# Mutating a minibinder against a CHAP domain

How does a small helical protein grip a surface made mostly of loops? Loops offer exposed backbone that needs hydrogen-bond partners, with greasy and charged side chains scattered in between. That is the problem posed by this site on a CHAP domain-containing protein from Rhodospirillaceae.

Target: MRILTPHLRHTFSAALVAASVLLAAGTAHAESLNCVQFVQQNTSLGLHGDAYRWWDAANGQYGRGNQPKSGAVIVFSKTGILPHGHVAVVRHQADKRTIIVDHANWSPINGRRGQVEKAVKIIDVSKHNDWSRVRVWYEPTAEIGQTVYPVKGFVYPARAHPHGR

Starting binder: MLFQIENGQDFEGLLHLMRKTKSPEVKEAFRAWLEKMEIVDEKEENATDDEWRAHYQAQERFIAVLEEDLEQ

Predicted structure:
Amino acid sequence: MRILTPHLRHTFSAALVAASVLLAAGTAHAESLNCVQFVQQNTSLGLHGDAYRWWDAANGQYGRGNQPKSGAVIVFSKTGILPHGHVAVVRHQADKRTIIVDHANWSPINGRRGQVEKAVKIIDVSKHNDWSRVRVWYEPTAEIGQTVYPVKGFVYPARAHPHGR
Amino acid sequence: MLFQIENGQDFEGLLHLMRKTKSPEVKEAFRAWLEKMEIVDEKEENATDDEWRAHYQAQERFIAVLEEDLEQ
């Protein structure tokens, strides 16, 4: 058994402590992705600001609809528990009421926020299969979440970004 | 604070905790918060600043009551 835990060791100089604090703060900021940042990095969409605004911002600039398509971006409405809305990238539709998405900042994973989650299940629970009301996979419990989220719809990027996709 | 409510992830975790609590004070604070949340959810971006403030104030009170209960 090694005694390394008392280790941030009394030998830490004032300069190293200051550097450590700066690195920790920068590392925390650099490692977190919000859902908007993730979608911006993984689609050709040139939309900005709070996620829920993307539905209206897409009008006249990108196609919009109420059906999932591969590469589309699902846009969640603003609510009390999603005060900025949410966005995710559709990978594919698995069945009539199930899509598989990639997104960030949905679940705490290993005690950290802002993580990217891939191959996430979203289930349509709307009366008419119009994707207006959904439940989302919650990783900490490994189940589909109980909460029903309102959805504005899907924004369709023109195509993959020229430089990487 | 032990909890921050930013996205749906925090609310799902809270729902699991609420199944386990037996505290009437925690349950009432949760109900009060949900009451304010219903107002802002119905109005979406048309909710006033005062309505949003009431929602966040109820949330803060709930978190404080919950944290006190968990410390027992």
């Amino acid at each position: 058994m090694r005694i390394l835990t008392p280790h941030l060791r009394h030998t830490f100089s004032a300069a190293l402590v200051a550097a450590s604090v700066l690195l920790a703060a920068g590392t925390a900021h650099a490692e977190s992705l919000n859902c908007v940042q993730f979608v911006q990095q993984n689609t050709s969409l040139g939309l900005h600001g709070d996620a829920y605004r993307w539905w209206d911002a897409a009008n006249g600039q990108y196609g919009r609809g109420n059906q999932p398509k591969s590469g589309a971006v699902i846009v969640f409405s603003k609510t009390g528990i999603l005060p900025h809305g949410h966005v995710a990238v559709v990978r594919h539709q698995a069945d009539k009421r199930t899509i598989i998405v990639d997104h960030a900042n949905w679940s705490p994973i290993n005690g950290r926020r802002g993580q990217v989650e891939k191959a996430v299940k979203i289930i349509d629970v709307s009366k008419h299969n119009d994707w207006s009301r959904v439940r989302v996979w919650y990783e900490p419990t490994a189940e589909i979440g109980q909460t029903v989220y309102p959805v504005k719809g899907f924004v369709y990027p023109a195509r993959a970004h020229p430089h990487g996709r | 604070m032990l909890f921050q409510i930013e996205n749906g992830q925090d609310f799902e975790g809270l729902l699991h905790l609420m199944r386990k609590t037996k505290s009437p004070e925690v349950k009432e604070a949760f109900r009060a918060w949900l009451e304010k949340m219903e107002i802002v959810d119905e109005k979406e971006e048309n909710a006033t600043d005062d309505e949003w403030r009431a929602h966040y104030q109820a949330q803060e009170r709930f978190i404080a009551v919950l944290e006190e209960d968990l410390e027992q």

All structures and binding effects here are computed, and none is measured. Each candidate is built on the best binder so far, the working design, and compared with it.

## p.Trp52Phe

Q: Binder Trp52, in helix 3, packs against target Lys78, Gly80 and Pro83. Is the binder predicted to attach better with phenylalanine?

A: No, far less well, and we drop it. No reliable pose emerges, perhaps because this loop needs tryptophan's broad double ring.

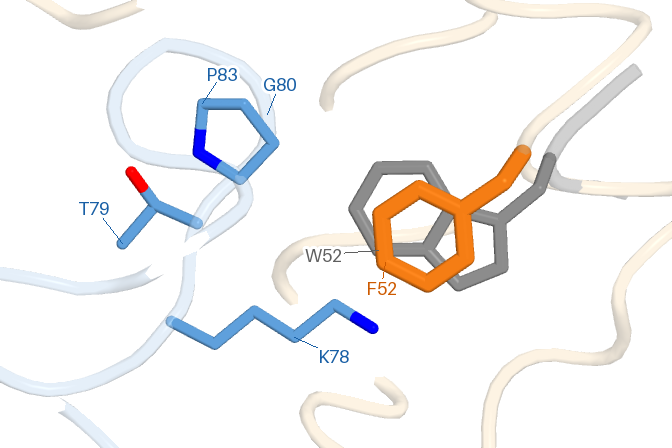
p.Trp52Phe near target Lys78, Gly80 and Pro83, with the old side chain gray, the new one orange and target residues blue. In every panel, a dashed line is a polar contact in that particular model; some don't hold up in repeat predictions, and the text doesn't count them.

## p.Gln9Gly

Q: Binder Gln9, in helix 1, rests on target Trp106 and Pro108. Would you tag the glycine variant's predicted binding better, worse or a tie?

A: Better, and it becomes the working design. Gly9 hydrogen-bonds to Trp106, backbone to backbone, while binder Ile5 and Asn7 reach target Ile81 and Asn105, respectively. Removing the side chain probably lets the backbones approach.

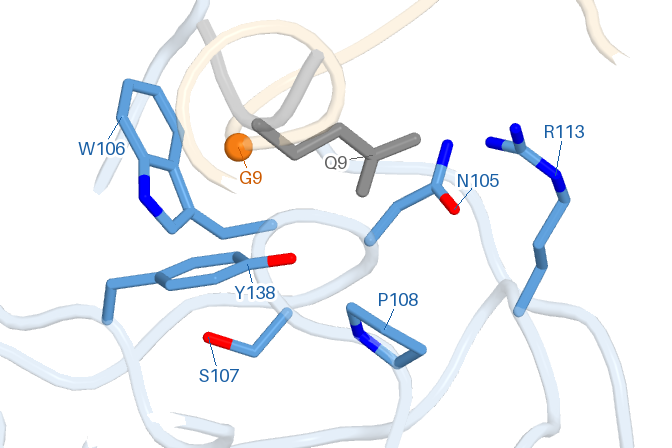
p.Gln9Gly near target Asn105, Trp106 and Pro108.

## p.Gln4Glu

Q: Binder Gln4, in the opening loop, hydrogen-bonds through its backbone to target Arg113. What is the predicted consequence of glutamate?

A: Essentially unaltered binding, so Gln4 stays. Glu4 forms a salt bridge with Arg113, but shedding water from the charges may cancel the gain.

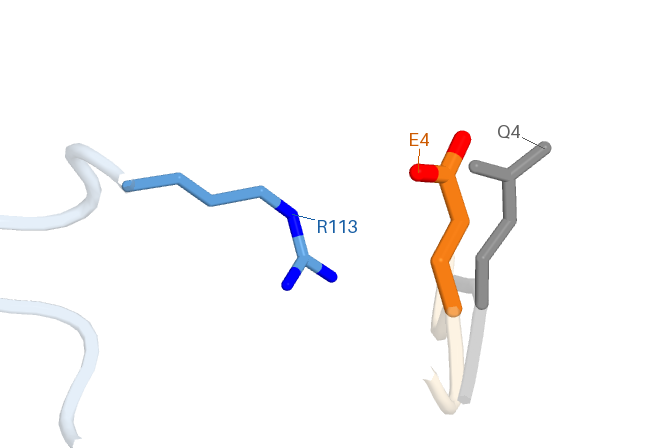
p.Gln4Glu near target Arg113.

## p.Met37Tyr

Q: Binder Met37, in helix 2, packs on target Ile81. Does tyrosine impair predicted binding?

A: Yes, so methionine stays. Tyr37 touches Gly80 and Ile81, but the binder shifts, and its Asp41 and His55 lose their hydrogen bonds to the Gly80 backbone. The rigid ring seems too bulky.

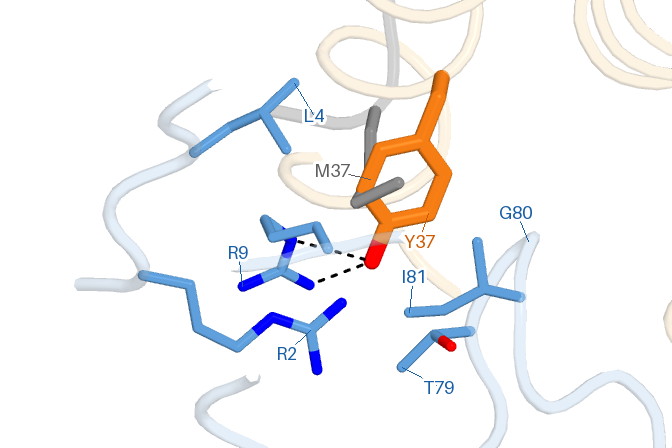
p.Met37Tyr near target Thr79, Gly80 and Ile81.

## p.Trp52Tyr

Q: Binder Trp52 now lies against target Lys78 and Gly80. Does tyrosine give better modelled attachment?

A: No, it attaches less well and is discarded. Tyr52 only grazes Lys78. Binder Glu12 gains packing on target Thr147, but Glu45 loses its salt bridge to target Lys152. Again, a single ring appears too small.

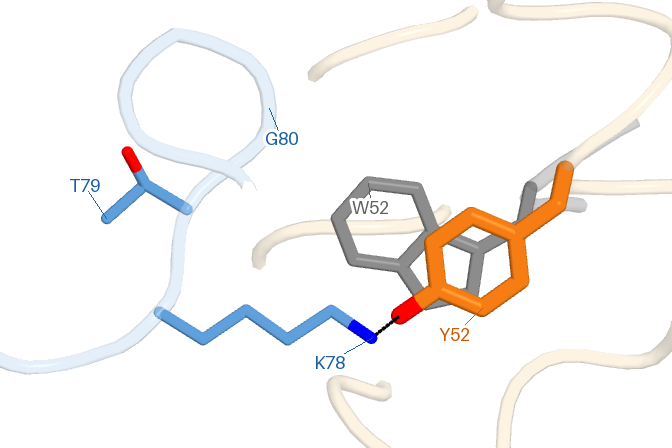
p.Trp52Tyr near target Lys78, Thr79 and Gly80.

## p.Asp10Ser

Q: Binder Asp10, in helix 1, forms a salt bridge with target Arg113. Is serine predicted to be better, worse or a tie?

A: Far worse, so it goes. Ser10 bonds to the Trp106 backbone and packs on Trp106 and Tyr138, but the binder moves, losing its Ile5 and Asn7 contacts. With so much rearranged, we cannot single out the missing charge.

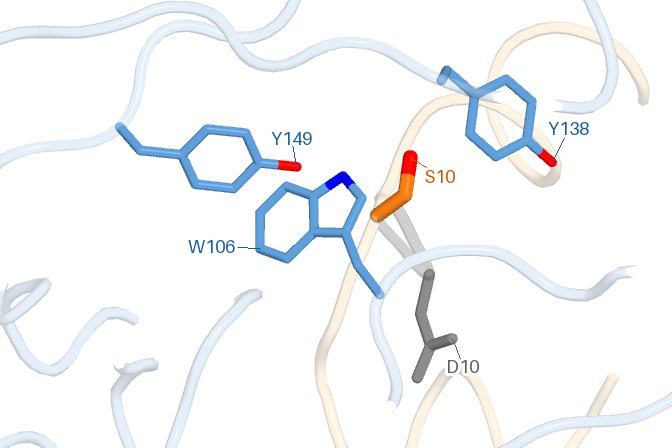
p.Asp10Ser overlaid near target Trp106, Tyr138 and Tyr149.

## p.Glu12Tyr

Q: Binder Glu12, in helix 1, packs on target Tyr138 and Gly145 and hydrogen-bonds to Thr147 and the backbone of Gln146 and Thr147. How would you summarise tyrosine's predicted effect?

A: Greatly reduced binding, with no dependable pose, so Glu12 stays. A phenol presumably cannot replace a compact carboxylate that accepts several hydrogen bonds at once.

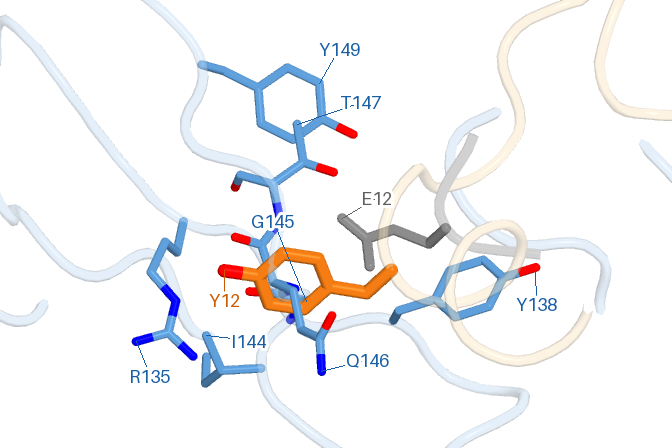
p.Glu12Tyr overlaid near target Tyr138, Gly145, Gln146 and Thr147.

## p.Asp10Thr

Q: Return to binder Asp10, paired with target Arg113. Is threonine expected to impair binding?

A: No, it improves binding, and we keep it. Thr10 merely brushes Trp106 and Pro108. Binder Glu6 gains packing on target Pro83, while Ile5 and Asn7 lose theirs on Ile81 and Asn105. The salt bridge appears dispensable, though these contacts do not explain the gain.

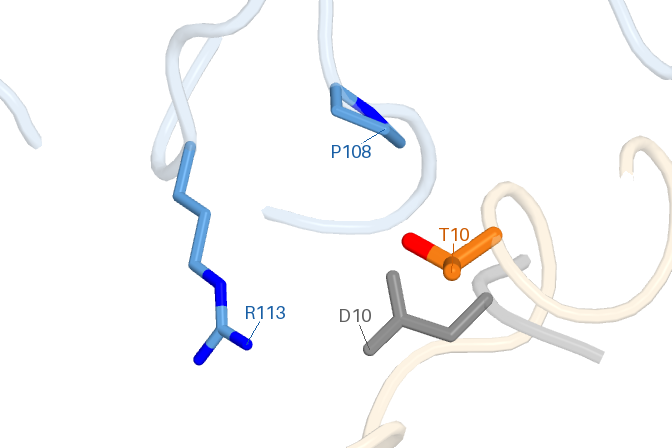
p.Asp10Thr near target Pro108 and Arg113.

## p.Arg19Gln

Q: Binder Arg19, in helix 1, hardly reaches target Gln146. Is attachment predicted to improve with glutamine?

A: No, it is about as before, and Arg19 stays. Gln19 is equally remote, suggesting a peripheral position. A new contact between binder Leu17 and target Val17 brings no evident benefit.

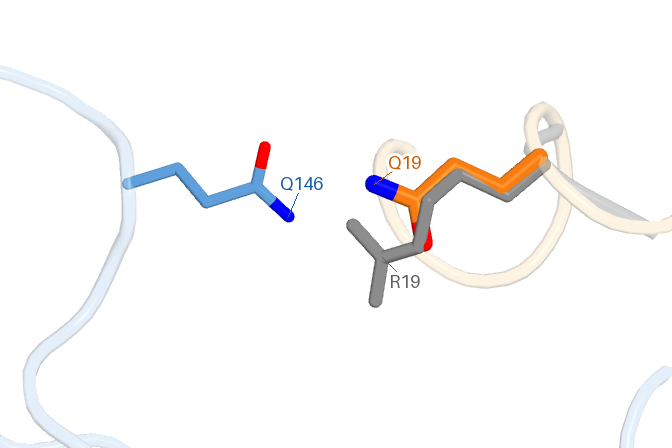
p.Arg19Gln near target Gln146.

## p.Met37Ala

Q: Binder Met37 still rests on target Ile81. Which tag fits alanine's computed binding: better, worse or tie?

A: Worse, so we discard it. Ala37 leaves Ile81 and just skims Gly80, and binder Glu45 stops packing on target Tyr52. Methionine probably supplies reach that alanine lacks and flexibility that tyrosine lacks.

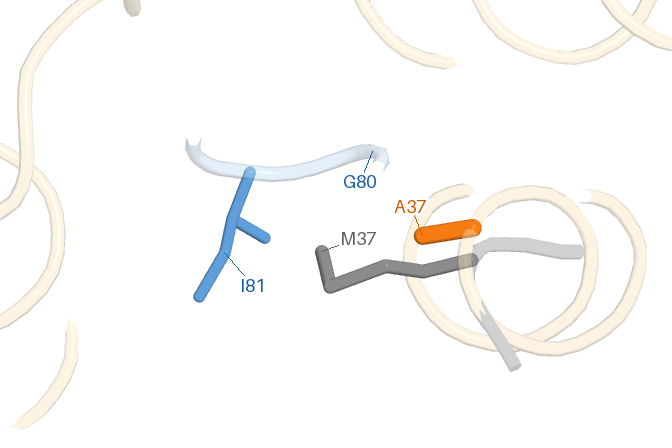
p.Met37Ala near target Gly80 and Ile81.

## p.Asn7Ser/p.Thr10Asp/p.His55Asn

Q: Binder Asn7, in the opening loop, packs on target Trp106, and Thr10 brushes Trp106 and Pro108. His55, in helix 3, packs on Gly80 and bonds to its backbone. What is the predicted consequence of these three mutations?

A: Greatly reduced binding, and none is kept. Ser7 bonds to the Trp106 backbone and Asp10 pairs with Arg113, but Asn55 scarcely meets Gly80 and the pose changes. A looser hold on Gly80 may contribute, though no mutation is isolated.

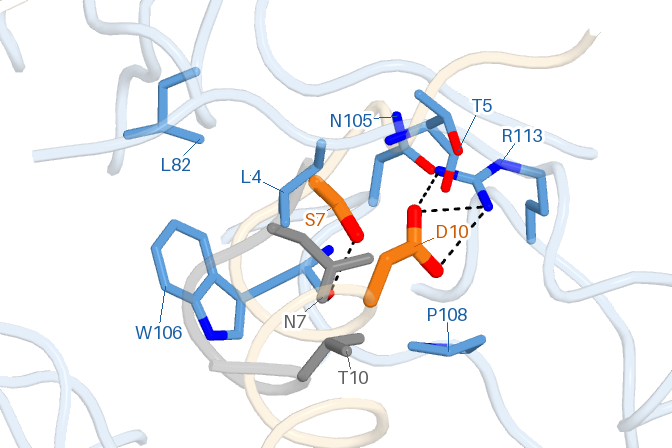
p.Asn7Ser/p.Thr10Asp near target Asn105, Trp106, Pro108 and Arg113.

## p.Thr10Asp/p.Gly13Met/p.Asp41Asn

Q: In helix 1, binder Thr10 brushes target Trp106 and Pro108, and Gly13 grazes Tyr138. Asp41, in helix 2, bonds to the Gly80 backbone. Does this trio impair modelled binding?

A: No, it improves binding, and all three are kept. Asp10 regains Arg113, while Met13 still only grazes Tyr138. Asn41 keeps the Gly80 bond and adds packing on Thr79. Binder Glu6 moves from Pro83 to Arg113, and Asn7 packs on Asn105 again. A closer fit at both loops may help, but the credit belongs to the set.

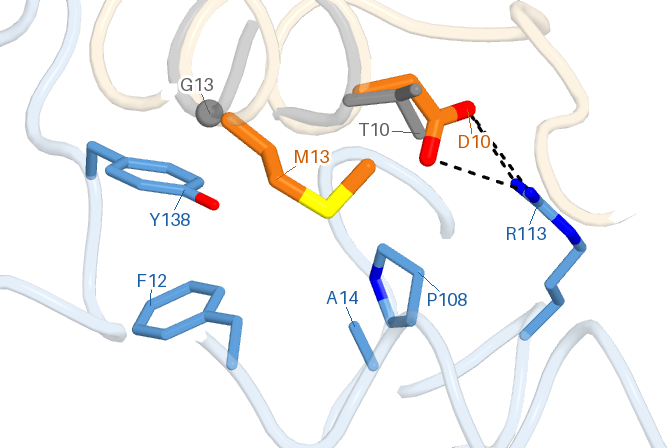
p.Thr10Asp/p.Gly13Met overlaid near target Pro108, Arg113 and Tyr138.

## p.Leu2Val/p.Asn41Thr/p.Glu71Gln

Q: Binder Leu2 and Glu71, near the chain ends, make no lasting target contact. Asn41 holds target Thr79 and Gly80. Do these mutations improve predicted attachment?

A: No, it weakens, and we drop them. Thr41 keeps both contacts, while Val2 and Gln71 remain unengaged, so the contacts leave this loss unexplained.

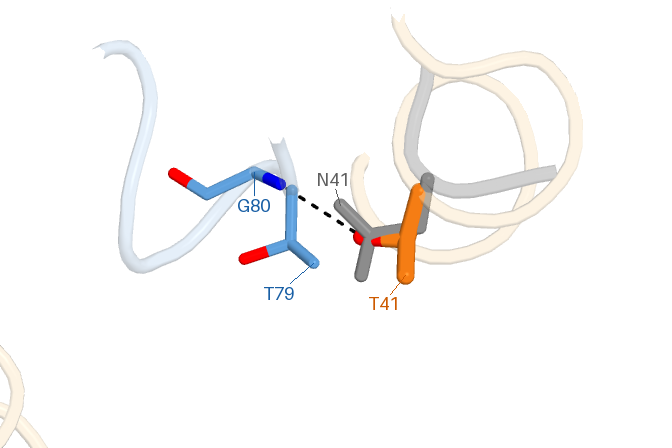
p.Asn41Thr near target Thr79 and Gly80.

## p.Arg19Gln

Q: In the present working design, binder Arg19 still just skims target Gln146. Is glutamine now predicted to be better, worse or a tie?

A: A tie, so Arg19 remains. The binder shifts, but Gln19 hardly meets Gln146, again suggesting that this position contributes little.

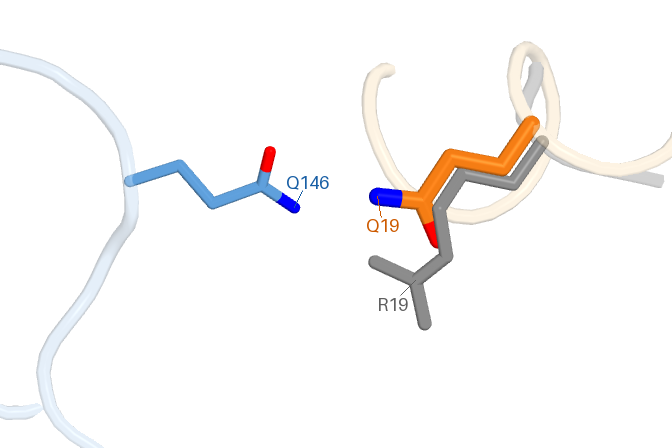
p.Arg19Gln beside target Gln146.

## p.Gln4Thr/p.Glu6Gln/p.His55Asn

Q: Binder Gln4 bonds to target Arg113 through backbone and side chain, Glu6 packs and forms a salt bridge there, and His55 rests on Gly80. What do these mutations mean for computed binding?

A: Reduced binding, so none is kept. At Arg113, Thr4 retains only the backbone bond and Gln6 only the packing. Asn55 nearly leaves Gly80, and binder Trp52 loses target Pro83. Either weakened patch could be responsible.

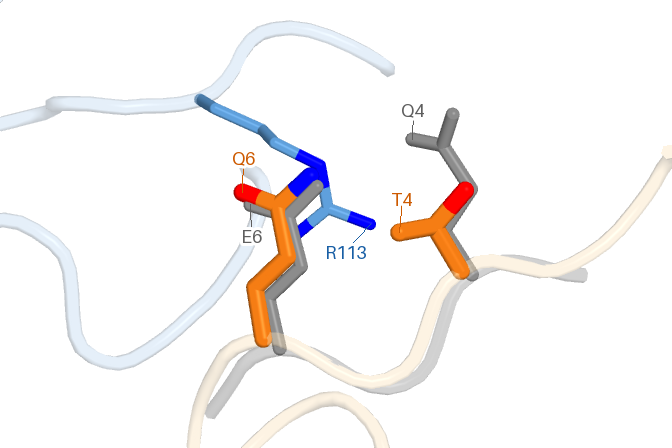
p.Gln4Thr/p.Glu6Gln near target Arg113.

## p.Glu6Gln/p.His16Arg/p.Arg19Gln

Q: Binder Glu6 pairs with target Arg113. In helix 1, His16 packs on Thr141 and Arg19 skims Gln146. Do these mutations impair predicted binding?

A: No, binding is left intact, and the working design stands. Gln6 hydrogen-bonds to Arg113, Arg16 packs on Tyr138 and forms a salt bridge with Glu143, and Gln19 stays marginal. One ion pair may simply offset the loss of another.

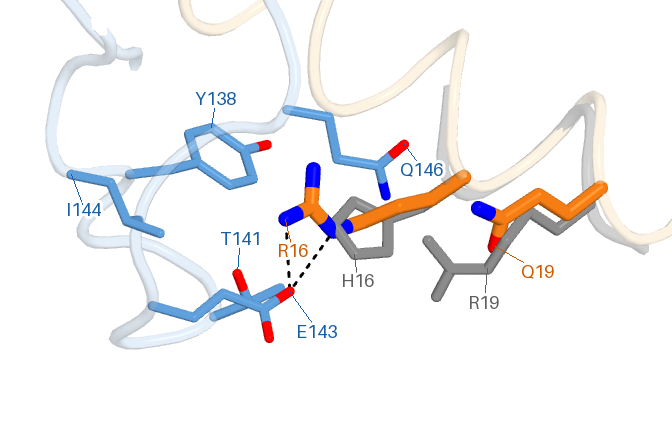
p.His16Arg/p.Arg19Gln near target Tyr138, Thr141, Glu143 and Gln146.

## What this target wants

The best design carries p.Gln9Gly/p.Gly13Met/p.Asp41Asn, with position 10 back at aspartate. It is predicted to bind far better than the start, through a confidently modelled interface.

Final binder: MLFQIENGGDFEMLLHLMRKTKSPEVKEAFRAWLEKMEIVNEKEENATDDEWRAHYQAQERFIAVLEEDLEQ

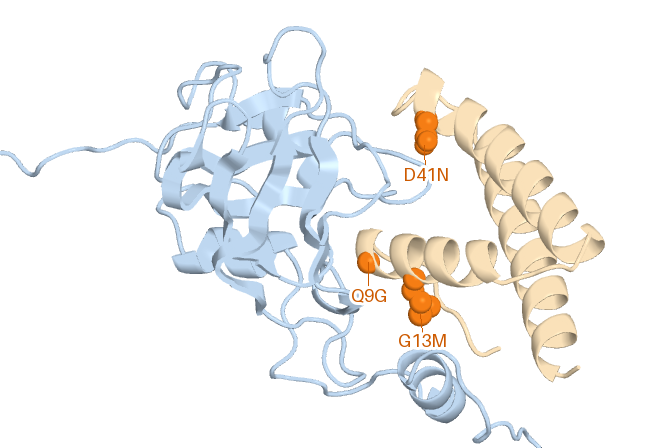
The final complex, with the target pale blue, the binder pale orange and side chains that differ from the start as orange spheres.

The predictions favor a binder that fits closely against the target's loops. Binder position 9 is best as glycine, meeting the Trp106 backbone, and position 12 needs its carboxylate for Gln146 and Thr147. Along target Lys78 to Pro83, they favor a broad tryptophan at 52, a flexible methionine at 37 and a hydrogen-bond partner for Gly80 at 41. His55 seems worth keeping, although it is replaced only in combinations.

Binder Gln4, Glu6 and Asp10 surround target Arg113, but salt bridges alone are a poor guide to predicted binding. Position 10 also accepts threonine, and position 19 tolerates glutamine. The predictions argue against smaller rings at 52, tyrosine at 12 or 37, alanine at 37 and serine at 10.